User: A phenylalanine on a strand of my target, a nucleotidyltransferase from Verrucomicrobiota, lies where the CDR loops of a nanobody meet. What does the surface around it want from a binder?

Target: MKNKHTILQIIRGIEPEIRDFGVANLWMFGSAARDETIIHDVDFLVEFVDRPSFMAFMNLKFFLEEKIGMPVDLFTKQSCPDRFMRRIKSDLLHVA

Starting nanobody: EVQLVESGGGLVQAGGSLRLSCVASGIDLGPSMTAWYRQPPGNERDWVATIYRGETDSADSVKGRFTVSRDNAKNTLYLQMNSLEPEDTATYYCWDQRRFIWGQGTLVTVSS

Here is the predicted structure of the unmutated complex.
């Protein structure tokens, strides 16, 4: 189990690889972004340069899980309704 | 192995109701954001309604008429469609966030 600081260091170290998946922006939110004592999974909001394929989406998800060593829940910005976006807005931490 | 299968579409008169179902296999829908989209003939796929952890949201065009729900024990997403209008005619698709997958669709035709 990793904390916010460790997760951010990992992401910083793999930023070029994240870009290679076609990622324009990546945000962390939820318990990891709030640096809660217990973090079971890491929530990310991703914006791709272009609409992703299934393979592009799943490959990024698996890549992040491999590097972080924790379950990743990956949300595309284009697929999130406004109500969901408003709820997570205060948690959003731009990480790539 | 992961599959979403929609059912419940058909021909209905304007003002009528339909209930669509989406049964998932190979994935547990409970933790997922799941949604309904629709594709009117000759048009792009449009968002209809989403459910995530018991909270719902829907497109303005269907607000008050369509209700999304999920039965986690049956691993099934539902769309209750009331007060149907001809412009609701479309193929309706179920979508799962965690696997980024779509069902094959179920056709709804609303006649005047």
């Amino acid at each position: 189990m990793k904390n916010k600081h460790t997760i951010l260091q990992i992401i910083r170290g793999i930023e070029p690889e994240i870009r290679d998946f076609g990622v324009a922006n990546l945000w962390m939110f939820g318990s990891a972004a709030r640096d809660e004592t217990i973090i079971h999974d890491v929530d990310f909001l991703v914006e791709f340069v272009d609409r992703p394929s299934f393979m592009a989406f799943m490959n990024l998800k698996f890549f992040l899980e491999e590097k972080i060593g924790m379950p990743v829940d990956l949300f595309t910005k284009q697929s999130c309704p406004d109500r969901f976006m408003r709820r997570i807005k205060s948690d959003l931490l731009h990480v790539a | 192995e992961v599959q979403l299968v929609e059912s419940g579409g058909g021909l209905v008169q304007a003002g009528g109701s339909l209930r669509l179902s989406c049964v998932a296999s190979g994935i547990d829908l409970g933790p997922s954001m799941t949604a309904w989209y629709r594709q009117p003939p000759g048009n792009e796929r449009d968002w209809v309604a989403t459910i995530y952890r018991g909270e719902t949201d829907s497109a303005d065009s269907v607000k008050g008429r369509f209700t999304v729900s999920r039965d986690n024990a049956k691993n099934t997403l539902y769309l209750q469609m009331n007060s149907l209008e001809p412009e609701d005619t479309a193929t309706y698709y179920c979508w799962d966030q965690r696997r980024f997958i779509w069902g094959q669709g179920t056709l709804v035709t609303v006649s005047s």

Expert: That is the target's Phe75, with both chains numbered sequentially rather than by an antibody scheme. Every structure and effect here comes from computational prediction, not measurement. Each trial is compared with the reference, the best design so far.

User: Would the M33Y variant bind better or worse than the starting design?

Expert: Far worse, by prediction. The binder's Met33, in CDR1, rests against the target's Phe75, Pro81 and Phe84. With tyrosine, no reliable binding arrangement emerges. Perhaps a rigid ring cannot replace the flexible chain while the surrounding residues stay as they are.

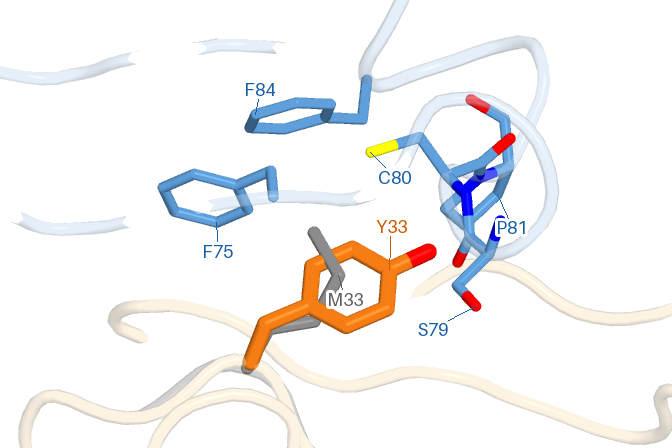
M33Y is laid onto the earlier pose near the target's Phe75, Pro81 and Phe84, with the old side chain gray, the new one orange and target residues blue. These views use one predicted model apiece and draw its polar contacts as dashes; the text follows the consensus of the predictions, so the two can differ.

User: Does E55F strengthen binding?

Expert: No, predicted binding gets much weaker. Glu55 in CDR2 forms a salt bridge with the target's Arg87. Phenylalanine has no charge to offer, which may explain the loss, though its own contacts are uncertain.

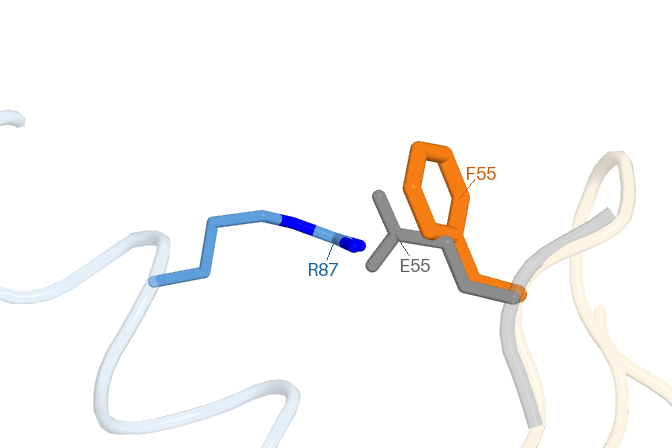
E55F is overlaid on the earlier pose beside the target's Arg87.

User: If T56P+D57I+F100L were built, would it beat the reference?

Expert: Probably not; it is expected to fall far short. In CDR2, Thr56 and Asp57 make backbone-mediated hydrogen bonds with the target's Arg83, while Phe100 in CDR3 lies against the target's Pro52, Ser53, Phe57 and Thr76. The variant cannot be placed with confidence, and no single mutation can be blamed.

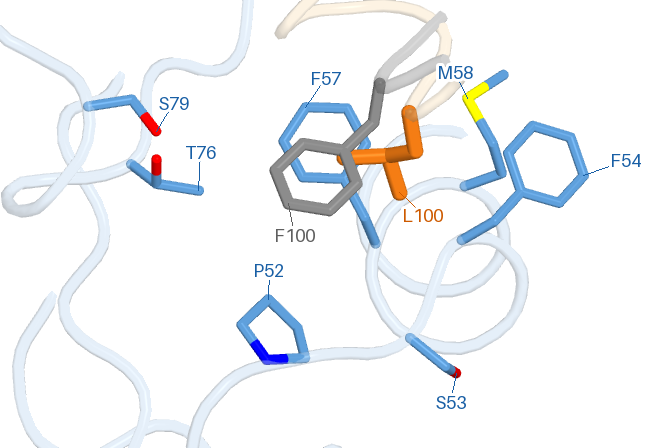
F100L is superimposed on the earlier pose among the target's Pro52, Ser53, Phe57 and Thr76.

User: True or false: E55I+Q97R+F100T changes binding very little.

Expert: False; modelled binding deteriorates sharply. Besides removing the binder's Glu55 charge and Phe100 ring, this replaces Gln97 in CDR3, which hydrogen-bonds to the target's Asp73 and Leu74 backbone and touches Phe75. Any of these losses could matter, and the new contacts are unresolved.

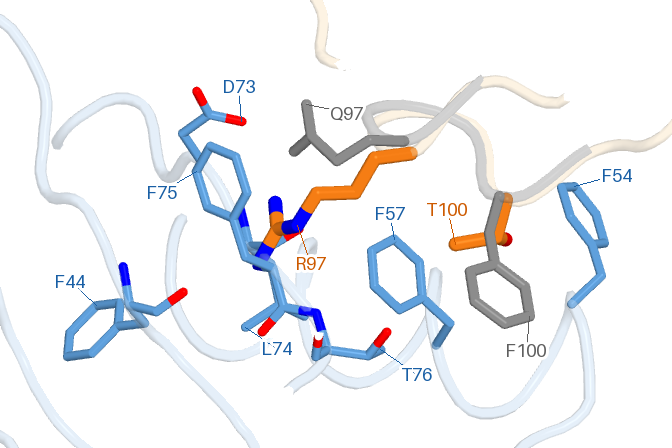
Q97R+F100T is laid onto the earlier pose near the target's Phe57, Asp73, Leu74 and Phe75.

User: Does R99W weaken or strengthen the binder's grip?

Expert: It weakens the predicted grip. Arg99 in CDR3 leans on the target's Met58. Tryptophan can be a good partner for methionine, but this variant has no dependable pose, and the contacts do not explain the decline.

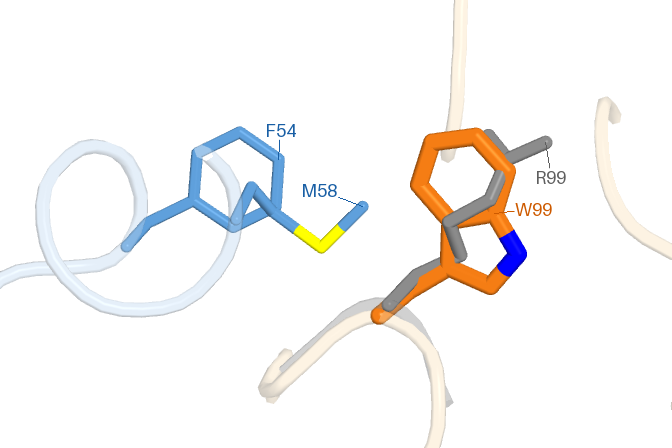
R99W appears with the target's Phe54 and Met58.

User: What is the expected affinity change for P31K?

Expert: A large predicted decrease. Pro31 in CDR1 has no lasting contact with the target, yet lysine leaves the binder's placement uncertain. Proline restricts the backbone, so it may help shape the loop that carries Met33.

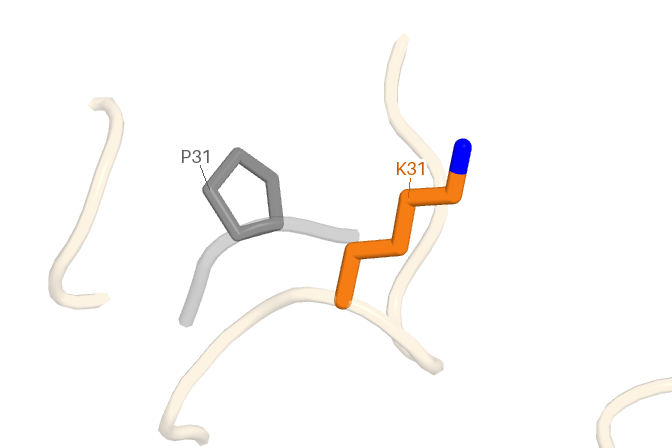
P31K is shown with no target residue close enough to draw.

User: Would P31F bind better or worse than the reference?

Expert: Much worse in the prediction, again without a clear pose. A charged and an aromatic replacement both fare badly at this noncontacting position, which suggests that losing proline is the problem.

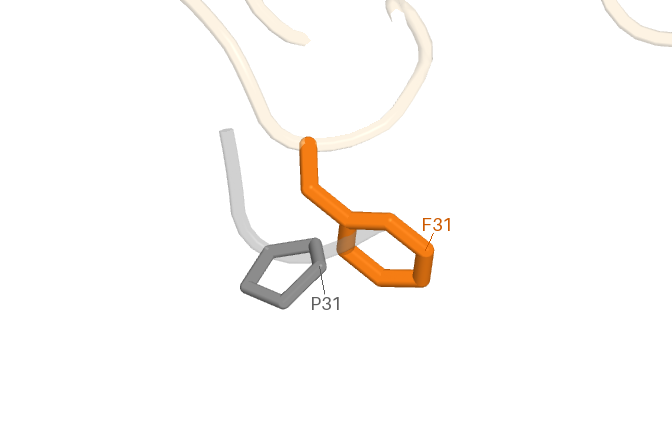
P31F is shown with no target residue in drawing range.

User: Does T56K strengthen binding?

Expert: No, computed binding stays about the same. The binder's residue 56 hydrogen-bonds to the target's Arg83 through its backbone, and lysine keeps that bond, probably explaining the tolerance. The binder's Glu55 also gains packing against the target's Arg87, without evident benefit. The mutation is not carried forward.

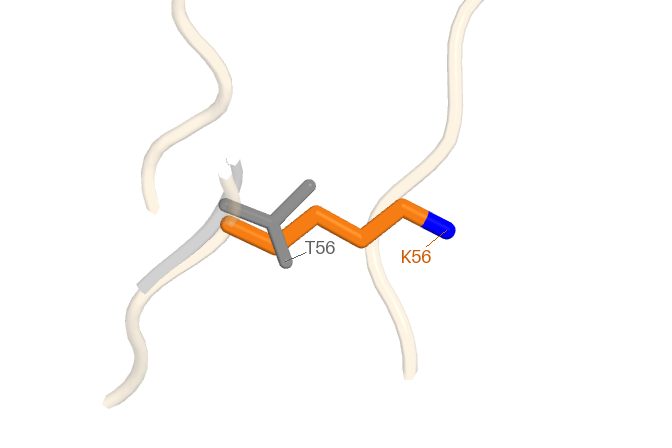
T56K appears without target residues, as none is near enough to draw.

User: Assuming D57F were built, would it beat the reference?

Expert: Most likely yes, by a wide predicted margin. Asp57 in CDR2 touches the target's Pro81 and Arg83 and hydrogen-bonds to the Arg83 backbone. Phenylalanine gives up that bond, keeps the packing and reaches the target's Phe84, while the binder's Glu55 gains a salt bridge to Arg83. A proline, an aromatic ring and an arginine's hydrocarbon stem plausibly suit a nonpolar ring better than a carboxylate. The D57F design becomes the reference.

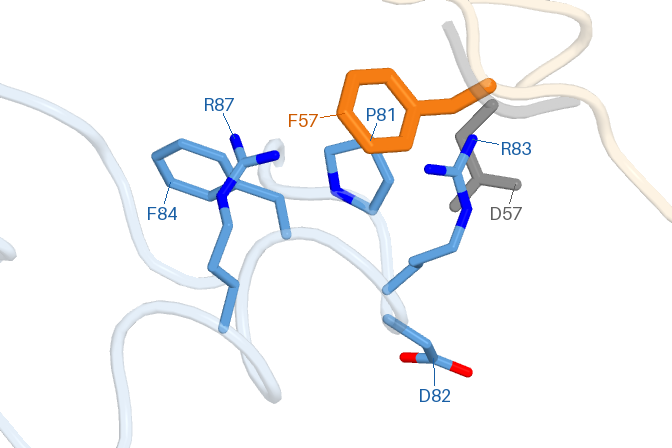
D57F is shown with the target's Pro81, Arg83, Phe84 and Arg87.

User: True or false: adding E55I to this reference changes binding very little.

Expert: False; predicted binding drops steeply. The binder's Glu55 now pairs with the target's Arg83 and Arg87, and isoleucine yields no trustworthy pose. As with E55F, the likely cost is the loss of a negative charge facing a positive patch.

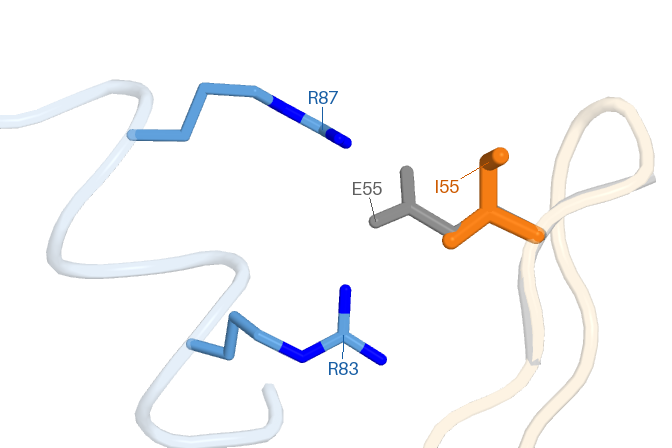
E55I is overlaid on the earlier pose beside the target's Arg83 and Arg87.

User: Does S58Y loosen or tighten the grip?

Expert: It loosens the modelled grip greatly. Ser58 in CDR2 makes no consistent target contact, and the variant's docking is unclear. A bulky ring might disturb the loop, but the contacts give no explanation.

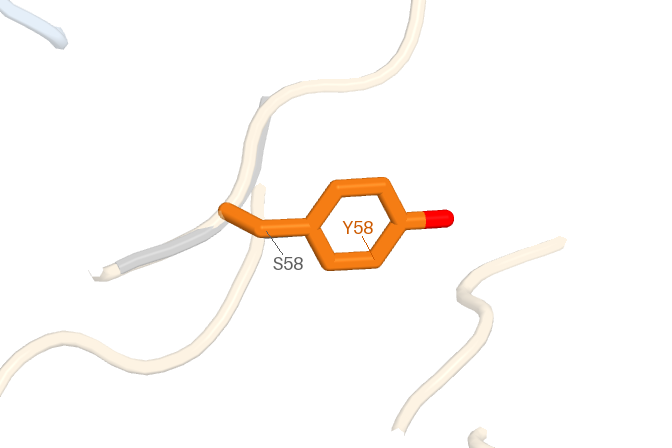
S58Y is laid onto the earlier pose, with no target residue close enough to draw.

User: What affinity change is expected for F100Q?

Expert: A large computed decrease. The binder's Phe100 sits against the target's Pro52, Ser53, Phe57 and Thr76, and with glutamine no convincing complex forms. In this arrangement of the loops, a polar amide apparently cannot stand in for the ring.

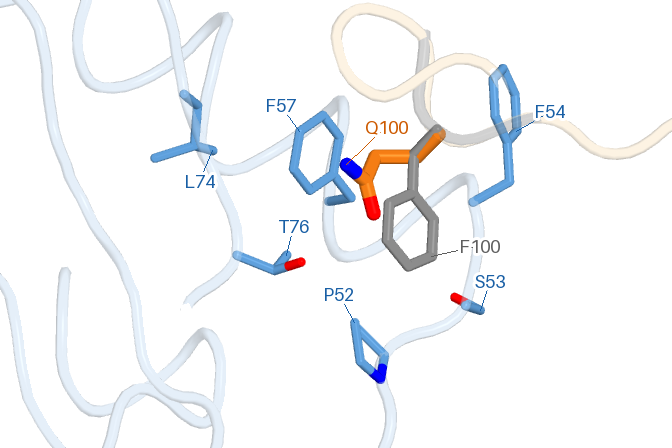
F100Q is superimposed on the earlier pose near the target's Pro52, Ser53, Phe57 and Thr76.

User: Would I101F bind better or worse than the reference?

Expert: It is predicted to bind far worse. Ile101 in CDR3 contacts the target's Phe54. Phenylalanine is also hydrophobic, so its size or shape may be at fault, although the variant's pose is too uncertain to show a clash.

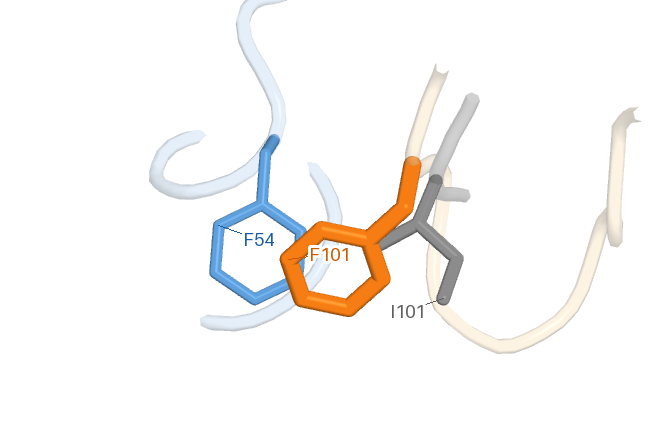
I101F is overlaid on the earlier pose next to the target's Phe54.

User: Does Q97M strengthen binding?

Expert: No, modelled binding gets much weaker. The binder's Gln97 hydrogen-bonds to the target's Asp73 and Leu74 backbone. Methionine is similar in size but lacks the amide, and the variant has no reliable placement. This suggests that the target's strand needs a polar partner.

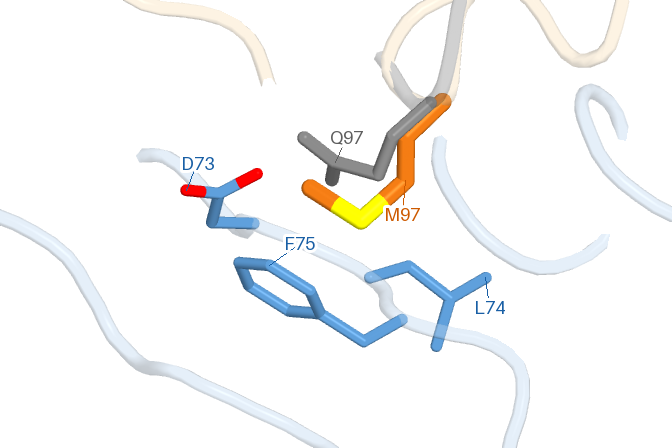
Q97M is laid onto the earlier pose by the target's Asp73, Leu74 and Phe75.

User: If M33Y+Q97N+F100Q were built, would it beat the reference?

Expert: Most likely, yes; predicted binding improves, and this becomes the reference. The binder shifts on the target. Its Tyr33 touches the target's Phe75 and Phe84, dropping methionine's contact with Pro81. Its shorter Asn97 loses the bond to the target's Asp73 but keeps the Leu74 backbone bond and Phe75 packing. Its Gln100 lies against the target's Phe54, Phe57 and Met58, leaving Pro52, Ser53 and Thr76.

Elsewhere, the binder's Tyr52 gains a hydrogen bond to the target's Asp43, and its Arg53 gains salt bridges to Asp41 and Asp43. The binder's Thr50, Tyr52 and Glu55 lose their respective contacts with the target's Pro81, Phe75 and Arg83.

M33Y alone fares badly in the starting design, as does F100Q in the D57F design, so the shifted pose may be what accommodates them. Q97N is untested alone, and the credit belongs to the combination.

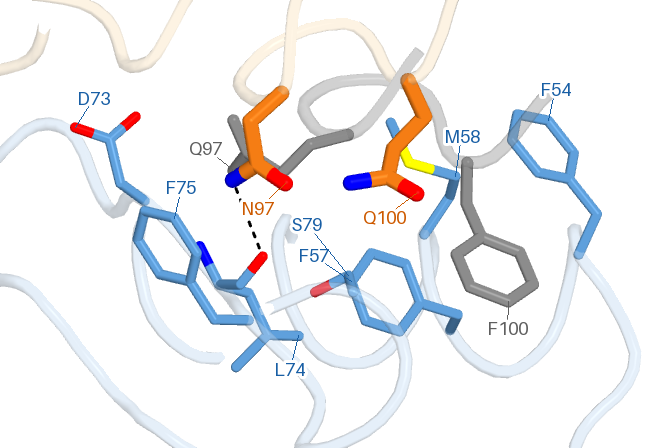
Q97N+F100Q is shown with the target's Phe54, Phe57, Met58, Leu74 and Phe75.

User: True or false: in this new reference, E55I changes binding very little.

Expert: False; predicted binding deteriorates, and the reference stands. The binder's Glu55 lies along the target's Arg87 and forms a salt bridge with it, whereas isoleucine only grazes it. The charge seems to matter in the shifted pose too.

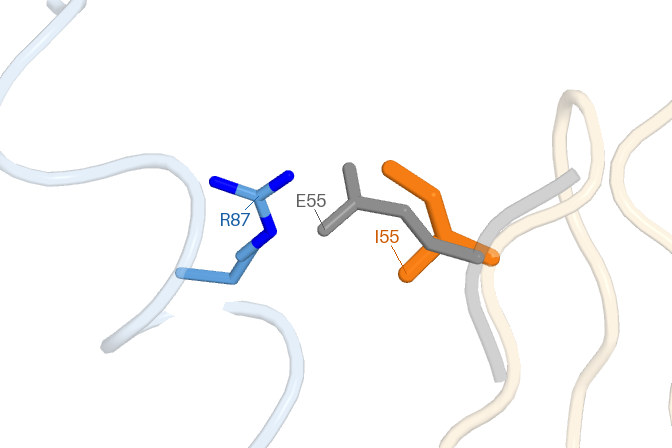
E55I appears beside the target's Arg87.

User: Which design is best overall?

Expert: The one carrying M33Y+D57F+Q97N+F100Q. It is predicted to bind far better than the start, with a confidently modelled interface.

Its sequence: EVQLVESGGGLVQAGGSLRLSCVASGIDLGPSYTAWYRQPPGNERDWVATIYRGETFSADSVKGRFTVSRDNAKNTLYLQMNSLEPEDTATYYCWDNRRQIWGQGTLVTVSS

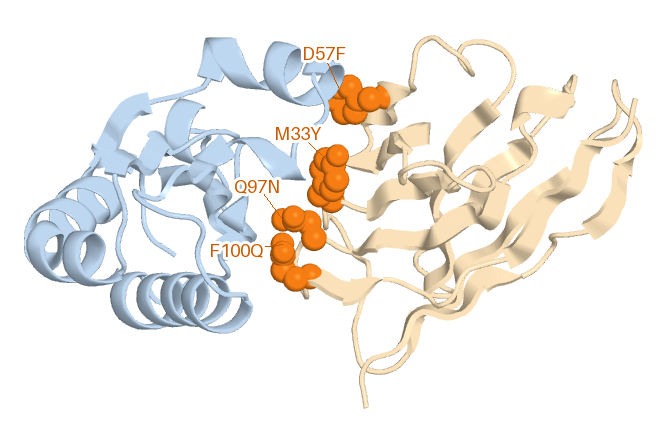
The whole final complex shows the target in pale blue, the binder in pale orange and the side chains of M33Y+D57F+Q97N+F100Q as orange spheres.

User: So what does this target want from a binder?

Expert: The predictions favor aromatic cover over the target's Phe75, Pro81, Arg83 and Phe84, supplied by the binder's Tyr33, Trp47, Tyr52 and Phe57. The ring at position 57 has the clearest individual support. They also favor an amide at binder position 97 that bonds to the target's Leu74 backbone, and a side chain at 100 that packs against the helix bearing the target's Phe57.

Around that core, the favored design matches charges. The binder's Glu55 and Asp60 meet the target's Arg87 and Arg83 respectively, while its Arg53 and Arg98 face the target's acidic patch of Asp41, Asp43 and Asp73. Of these binder residues, only Glu55 is tested by mutation.

The predictions argue against hydrophobic replacements for the binder's Glu55 or Gln97, against removing its Pro31, and against the larger rings tried at its positions 58, 99 and 101. They favor Tyr33 and Gln100 only as a set with Asn97, so avoid introducing either alone.